# Antibody Fv variants against a bacterial quercetin dioxygenase-like cupin family protein

Target, the cupin (residues unprefixed): MDTLIRRAEARRTTTPNATMTTFASPTQGASRQALWRVEMAPGAAGPDHVMAGEQIWAVVAGAARVEVAGEVADLGPGDTLVLPAGVLRRIHADADRGLEAVVTGPGDDTASGPGREPVVPPWIA

Starting Fv (heavy H: and light L: chains, each numbered sequentially): VH: EVQLVQSGAEVKKPGASVKVSCKASGYTFRGYPMHWVRQAPGQGLEWIGGILILFDETFYRRKFQGRVTMTADTSTSTVYMELSSLRSEDTAVYYCARLKDKTDSGLGYWGQGTLVTVSS VL: DVQVTQSPSSLSASVGDRVTITCRSSQSLLDRFGNNYLSWYLHKPGKAPQLLIYEASNRASGVPDRFSGSGSGTDFTLTISSLQPEDFATYYCQQGYELPYTFGQGTKVEIK

A model of the two together, with the target as the first chain:
Amino acid sequence: MDTLIRRAEARRTTTPNATMTTFASPTQGASRQALWRVEMAPGAAGPDHVMAGEQIWAVVAGAARVEVAGEVADLGPGDTLVLPAGVLRRIHADADRGLEAVVTGPGDDTASGPGREPVVPPWIA
Amino acid sequence: EVQLVQSGAEVKKPGASVKVSCKASGYTFRGYPMHWVRQAPGQGLEWIGGILILFDETFYRRKFQGRVTMTADTSTSTVYMELSSLRSEDTAVYYCARLKDKTDSGLGYWGQGTLVTVSS
Amino acid sequence: DVQVTQSPSSLSASVGDRVTITCRSSQSLLDRFGNNYLSWYLHKPGKAPQLLIYEASNRASGVPDRFSGSGSGTDFTLTISSLQPEDFATYYCQQGYELPYTFGQGTKVEIK
Repeated sequence: MDTLIRRAEARRTTTPNATMTTFASPTQGASRQALWRVEMAPGAAGPDHVMAGEQIWAVVAGAARVEVAGEVADLGPGDTLVLPAGVLRRIHADADRGLEAVVTGPGDDTASGPGREPVVPPWIA
Repeated sequence: EVQLVQSGAEVKKPGASVKVSCKASGYTFRGYPMHWVRQAPGQGLEWIGGILILFDETFYRRKFQGRVTMTADTSTSTVYMELSSLRSEDTAVYYCARLKDKTDSGLGYWGQGTLVTVSS
Repeated sequence: DVQVTQSPSSLSASVGDRVTITCRSSQSLLDRFGNNYLSWYLHKPGKAPQLLIYEASNRASGVPDRFSGSGSGTDFTLTISSLQPEDFATYYCQQGYELPYTFGQGTKVEIK
């Protein structure tokens, strides 16, 4: 059935700053939620961006510093961060250990930036 | 249907710059990165770099760092690759290419290619 | 950077022959979920490259079933089970496991 997604069916998206492995999404198990793993190499930093929906980040390994809504959160393994909709964020992986996290959010979530129309990122869609 | 249409052939002198365009249609432009690949005469395929249009983030192969600039214009769904300080070995056919789908599963869509000739 | 190396650099074959091309990667292309990020392309002069095989063994849409891919980790093979006249081309493997993406040096397939 379409509701069971085997580990080999996970799909991988690589960016300069991160590798995302999507386990479930609207196109992968017909889910209204998306669930993916983020891996960031030591010292990697993602871009400043805004998401239309809420995300939940659960750290599995490594560490991160997250800039969110003008504040800073330091995360380690086992920590969970709720990133509110509509707030600017930037993720910094630990300089030595990098970051591994599992992330969930709405399957129709969109990313945006100045002067750009919102679009669903490939790892969420 | 996905289409990538590139600008026409260019002839340049050493030391000049060239700017090649790639107009995309048939899909959500910001939803996929755009890659650039070239082939010099008698040589194999060489990946140059790409742009993650979603976040306007570029990534370049190290040998091109400092000479290449990739930009995107979302209002026209067009990606540009500019290569500066041209040398004779930059003579090549330049292709824009997009991944087959949302995974790292291969470059499934290609522009028709743009010949850039660098000669004195 | 991950390097991929093809063998042979060129070959001559007749229509109907079975052709095999190998690709070796300097690092494993197998992710922790069991997928190999190795693609194969066909390239003819004056044409854009054409994706044949993705994730080591999956045929791209519209690719005839005489083309097959196999292998895992560092060693991969493209097989053409019965060479056709339109299969004269240079074939490239490409790793997509990490940036920068890299291509093999190519294998030119010529008809006798």

Every structure and outcome here is a computed prediction, and none comes from measurement.

## 1. L:Asn35 to Met and L:Leu99 to His

Changing L:Asn35 to Met and L:Leu99 to His is predicted to make the Fv a looser binder than the starting design, which is kept. Originally, L:Asn35 in CDR-L1 hydrogen-bonds to the backbone of target Ala8, and L:Leu99 in CDR-L3 rests against Thr14 and Pro16. The variant cannot be placed reliably on the target. Met lacks the hydrogen-bonding amide and His is more polar than Leu, so either edit could be responsible.

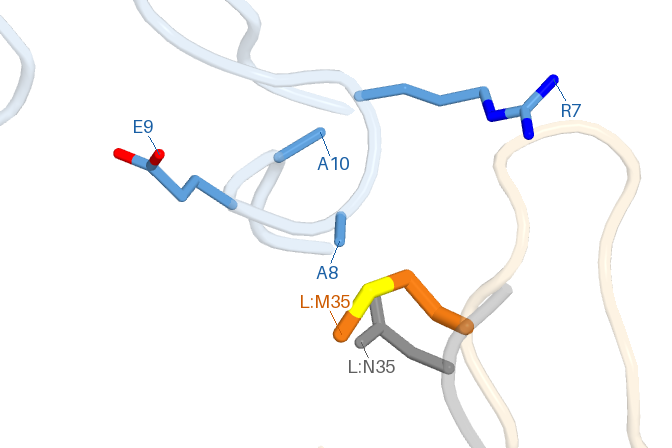
L:Asn35 to Met near Arg7, Ala8 and Glu9, with the old side chain gray, the new one orange and target residues blue. Only one of the repeated predictions is pictured each time, with dashes for its possible hydrogen bonds; the text follows the consensus of the predictions, so the two can differ.

## 2. H:Thr103 to Trp

This variant carries H:Thr103 to Trp and is predicted to far outperform the starting design in binding, becoming the best design so far. Both side chains at this CDR-H3 position lie against target Arg11. The broad indole may cover more of the arginine, but the contacts do not explain so large a gain: nearby, H:Asp104 packs against Arg12 and no longer Thr14, and H:Lys102 loses its backbone hydrogen bond to Thr13.

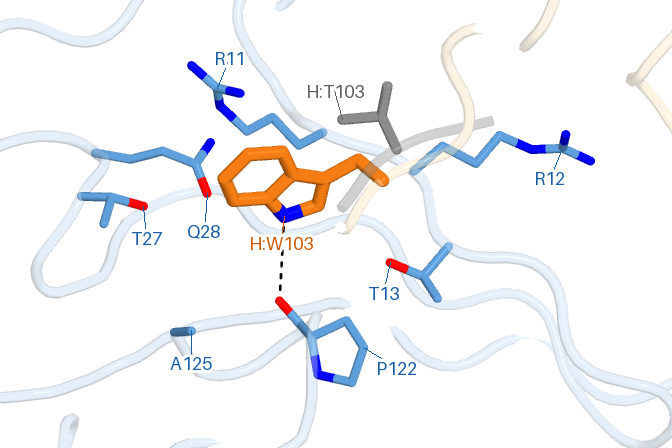
H:Thr103 to Trp near target Arg11, Arg12 and Thr13.

## 3. H:Trp103 to Tyr

With H:Trp103 changed to Tyr, the Fv is expected to bind about as strongly as the best design so far, so Trp stays. Tyr keeps the contact with target Arg11, suggesting that either aromatic ring can serve against this arginine.

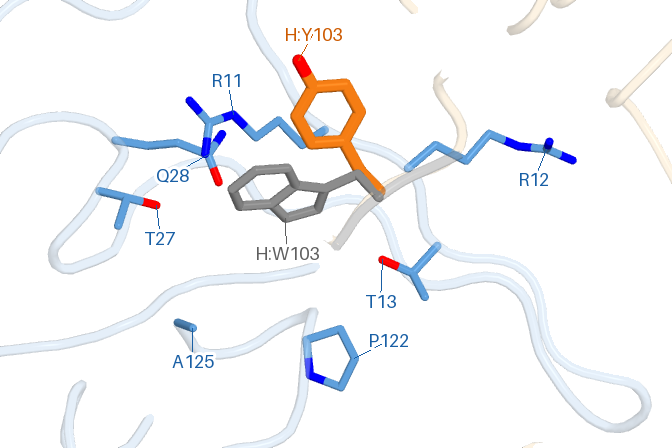
H:Trp103 to Tyr near target Arg11, Arg12 and Thr13.

## 4. H:Asp104 to Gln

The predicted outcome of H:Asp104 to Gln is a large loss of binding, and Asp is retained. This CDR-H3 residue forms a salt bridge and a backbone-to-backbone hydrogen bond with target Arg12, sits against Thr13 and hydrogen-bonds to Thr14. The variant has no dependable bound position. Neutral, longer Gln cannot form the salt bridge and probably misaligns the hydrogen bonds.

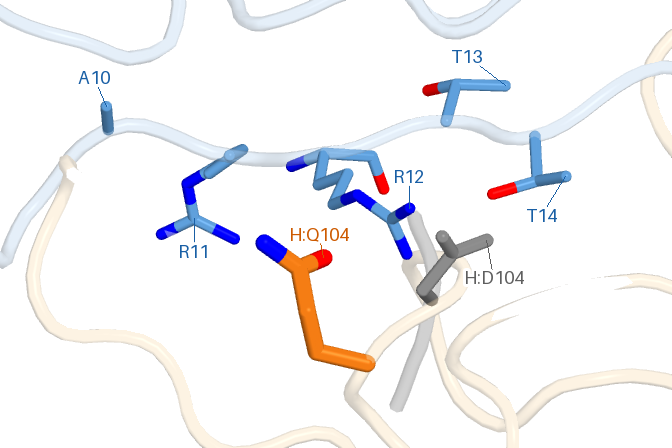
H:Asp104 to Gln, overlaid on the earlier design's pose, near target Arg12, Thr13 and Thr14.

## 5. H:Phe55 to Tyr and H:Asp104 to Glu

Together, H:Phe55 to Tyr and H:Asp104 to Glu are predicted to give a much looser binder than the best design so far, and neither is kept. H:Phe55 in CDR-H2 nestles among target Pro47, His49, Ala111 and Trp123, while H:Asp104 holds Arg12 through Thr14. The new contacts are uncertain. Tyr may push a hydroxyl into a largely nonpolar site, and Glu, though still acidic, may reach too far; their effects cannot be separated.

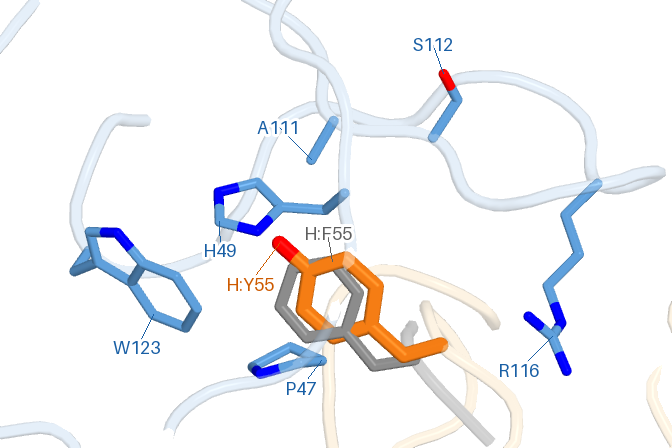
H:Phe55 to Tyr near target Pro47, His49, Ala111 and Trp123.

## 6. H:Arg30 to Glu

Carrying H:Arg30 to Glu, this variant roughly matches the best design so far in predicted binding, and Arg stays. In CDR-H1, Arg hydrogen-bonds to the backbone of target Glu117 and leans on Val119. Glu keeps only the Val119 contact, while the H:Ile53 backbone gains a hydrogen bond to Arg116. These changes may offset each other.

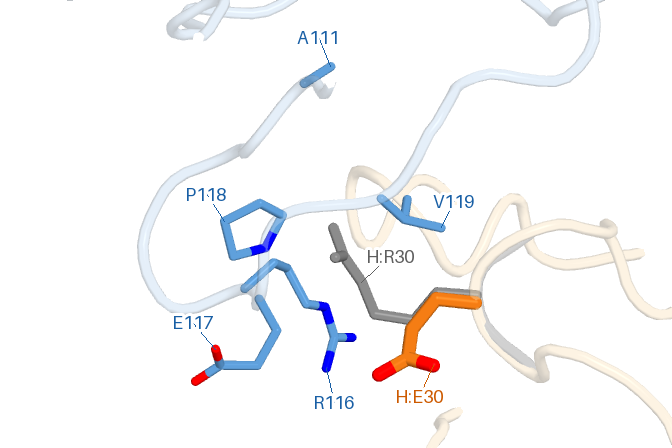
H:Arg30 to Glu near target Arg116, Glu117 and Val119.

## 7. H:Leu54 to Arg

With H:Leu54 changed to Arg, the Fv is expected to bind far more weakly than the best design so far, so Leu remains. This CDR-H2 leucine fits against target Val119, Pro121 and Trp123. No trustworthy arrangement emerges for the variant, plausibly because this hydrophobic patch offers nothing to compensate a buried charge.

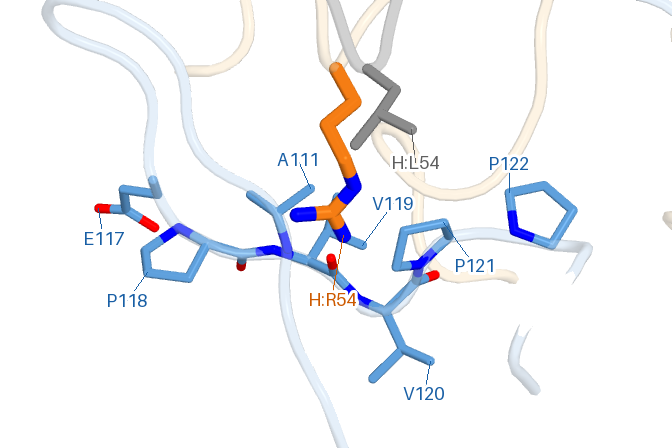
H:Leu54 to Arg, overlaid on the earlier design's pose, near target Val119 and Pro121.

## 8. L:Tyr97 to Leu

The computed outcome of L:Tyr97 to Leu is no real change in binding, and Tyr is kept. In CDR-L3, Tyr lies against target Arg12 and hydrogen-bonds to it through its own backbone. Leu loses the packing but preserves the bond, suggesting that the ring adds little.

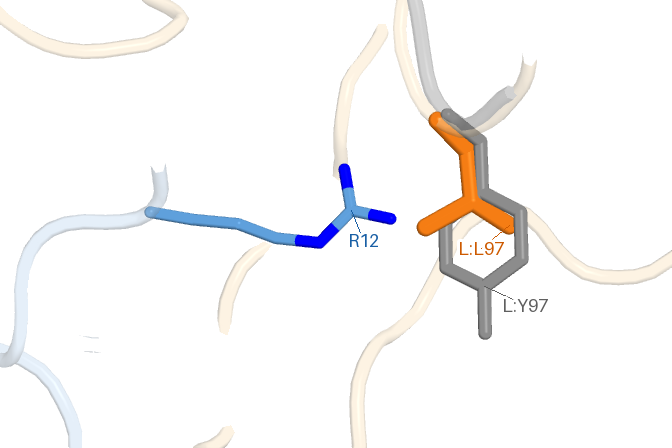
L:Tyr97 to Leu beside target Arg12.

## 9. L:Gly96 to Leu

L:Gly96 to Leu is predicted to make a tighter binder than the best design so far, and is carried forward. Both residues at this CDR-L3 position only graze target Arg12, although elsewhere L:Arg32 gains packing against Arg37. Direct contacts do not explain the gain; Leu may steady the loop by replacing a flexible glycine.

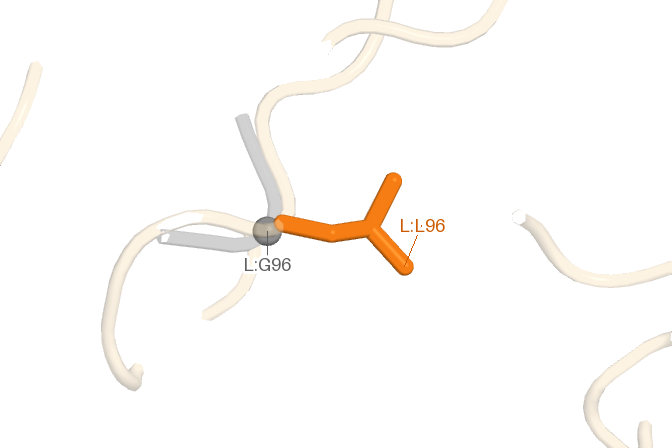
L:Gly96 to Leu, with no target residue near enough to draw.

## 10. L:Arg32 to Asp and L:Leu99 to His

This variant carries L:Arg32 to Asp and L:Leu99 to His, and falls far short of the best design so far in predicted binding. Both edits are dropped. L:Arg32 in CDR-L1 forms salt bridges with target Glu39 and Glu100, despite the nearby positive Arg37, and L:Leu99 touches Thr14. The variant's placement is unresolved. Asp would probably repel both glutamates, but His also appears in variant 1 and may share the blame.

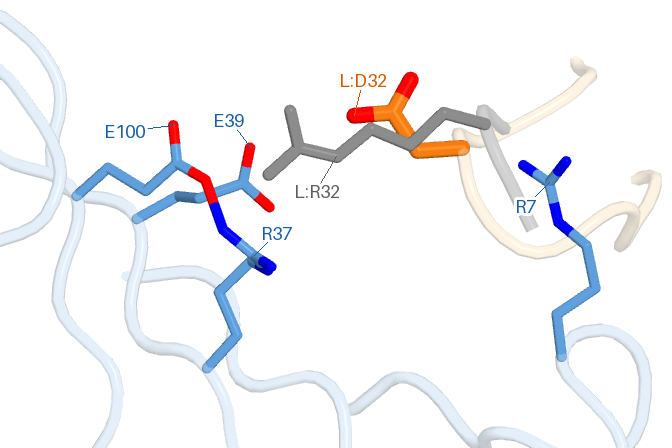
L:Arg32 to Asp, overlaid on the earlier design's pose, near target Arg7, Arg37, Glu39 and Glu100.

## 11. L:Tyr97 to Leu, alongside L:Leu96

With L:Tyr97 changed to Leu, now next to L:Leu96, the Fv is expected to bind about as strongly as the best design so far. Tyr stays. Again the backbone hydrogen bond to target Arg12 survives without the ring's packing, so the position seems tolerant with either neighbour.

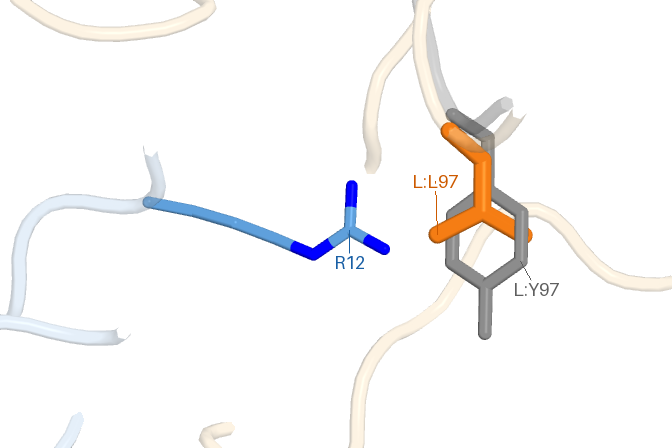
L:Tyr97 to Leu beside target Arg12.

## 12. H:Glu57 to Gln and L:Tyr101 to Trp

The predicted outcome of H:Glu57 to Gln with L:Tyr101 to Trp is a large loss of binding, and neither is adopted. H:Glu57 in CDR-H2 hydrogen-bonds to target Asn17, while L:Tyr101 in CDR-L3 just brushes Thr14. In the variant, the Fv shifts on the target and neither new residue holds a consistent contact. A weaker hydrogen-bond acceptor, a bulkier ring or both could be the cause.

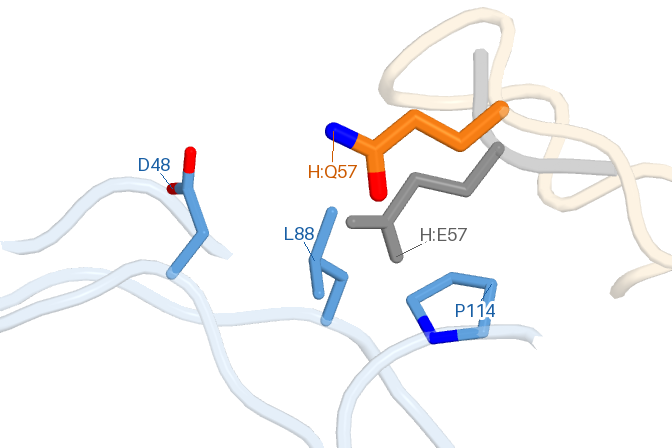
H:Glu57 to Gln, with the old binder overlaid on the new pose, near target Asp48, Leu88 and Pro114.

## 13. H:Phe55 to Leu

H:Phe55 to Leu is predicted to give a looser binder than the best design so far, so Phe remains. Leu still reaches target Pro47 but loses His49, Ala111 and Trp123. Hydrophobicity alone seems insufficient: the site apparently needs the ring's breadth.

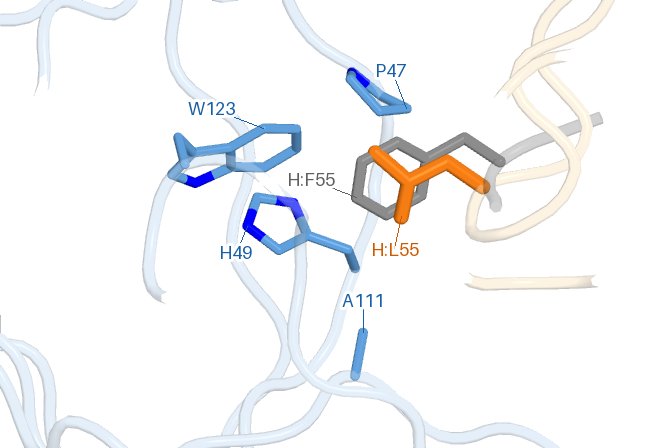
H:Phe55 to Leu near target Pro47, His49, Ala111 and Trp123.

## 14. H:Trp103 to Ser and L:Phe33 to Asp

Carrying H:Trp103 to Ser and L:Phe33 to Asp, this variant outperforms the best design so far in predicted binding, and both edits are kept. L:Phe33 in CDR-L1 rests against target Arg7, Thr21 and Phe23. Asp gives up the latter two and forms salt bridges with Arg7 and Arg37. H:Ser103 still touches Arg11, now joined by H:Lys102, so a ring at H:103 appears dispensable here. Charge pairing is a plausible source of the gain, but neither edit is tested alone.

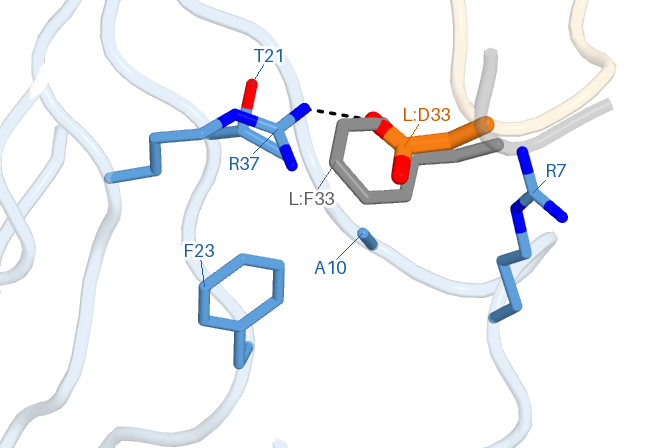
L:Phe33 to Asp near target Arg7, Thr21, Phe23 and Arg37.

## What the target wants from a binder

Variant 14 is the best overall, with predicted binding far better than the start. Its net edits are H:Thr103 to Ser, L:Phe33 to Asp and L:Gly96 to Leu.

Final Fv: VH: EVQLVQSGAEVKKPGASVKVSCKASGYTFRGYPMHWVRQAPGQGLEWIGGILILFDETFYRRKFQGRVTMTADTSTSTVYMELSSLRSEDTAVYYCARLKDKSDSGLGYWGQGTLVTVSS VL: DVQVTQSPSSLSASVGDRVTITCRSSQSLLDRDGNNYLSWYLHKPGKAPQLLIYEASNRASGVPDRFSGSGSGTDFTLTISSLQPEDFATYYCQQLYELPYTFGQGTKVEIK

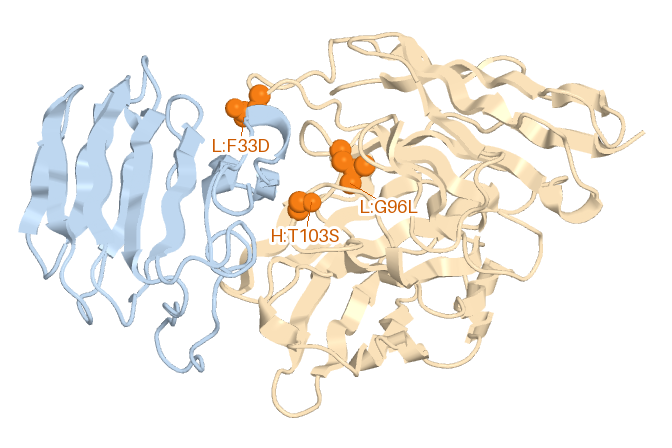
The final complex, with the target pale blue, the binder pale orange and side chains that differ from the start as orange spheres.

The predictions favor a short acidic side chain at H:104 for target Arg12 through Thr14, a nonpolar one at H:54 for Val119, Pro121 and Trp123, and Phe at H:55 to span the adjoining site. They also prefer Leu to Gly at L:96.

Paired edits point less firmly to complementary charges in CDR-L1: Arg at L:32 for Glu39 and Glu100, and Asp at L:33 for Arg7 and Arg37. With the same caution, they support keeping H:Glu57, L:Asn35, L:Leu99 and L:Tyr101.

There is more freedom at H:30, L:97 and H:103, where Trp beats Thr, Tyr matches Trp, and Ser serves alongside L:Asp33. The predictions argue against a charge at H:54, a smaller side chain at H:55, a longer or neutral one at H:104 and, probably, an acid at L:32.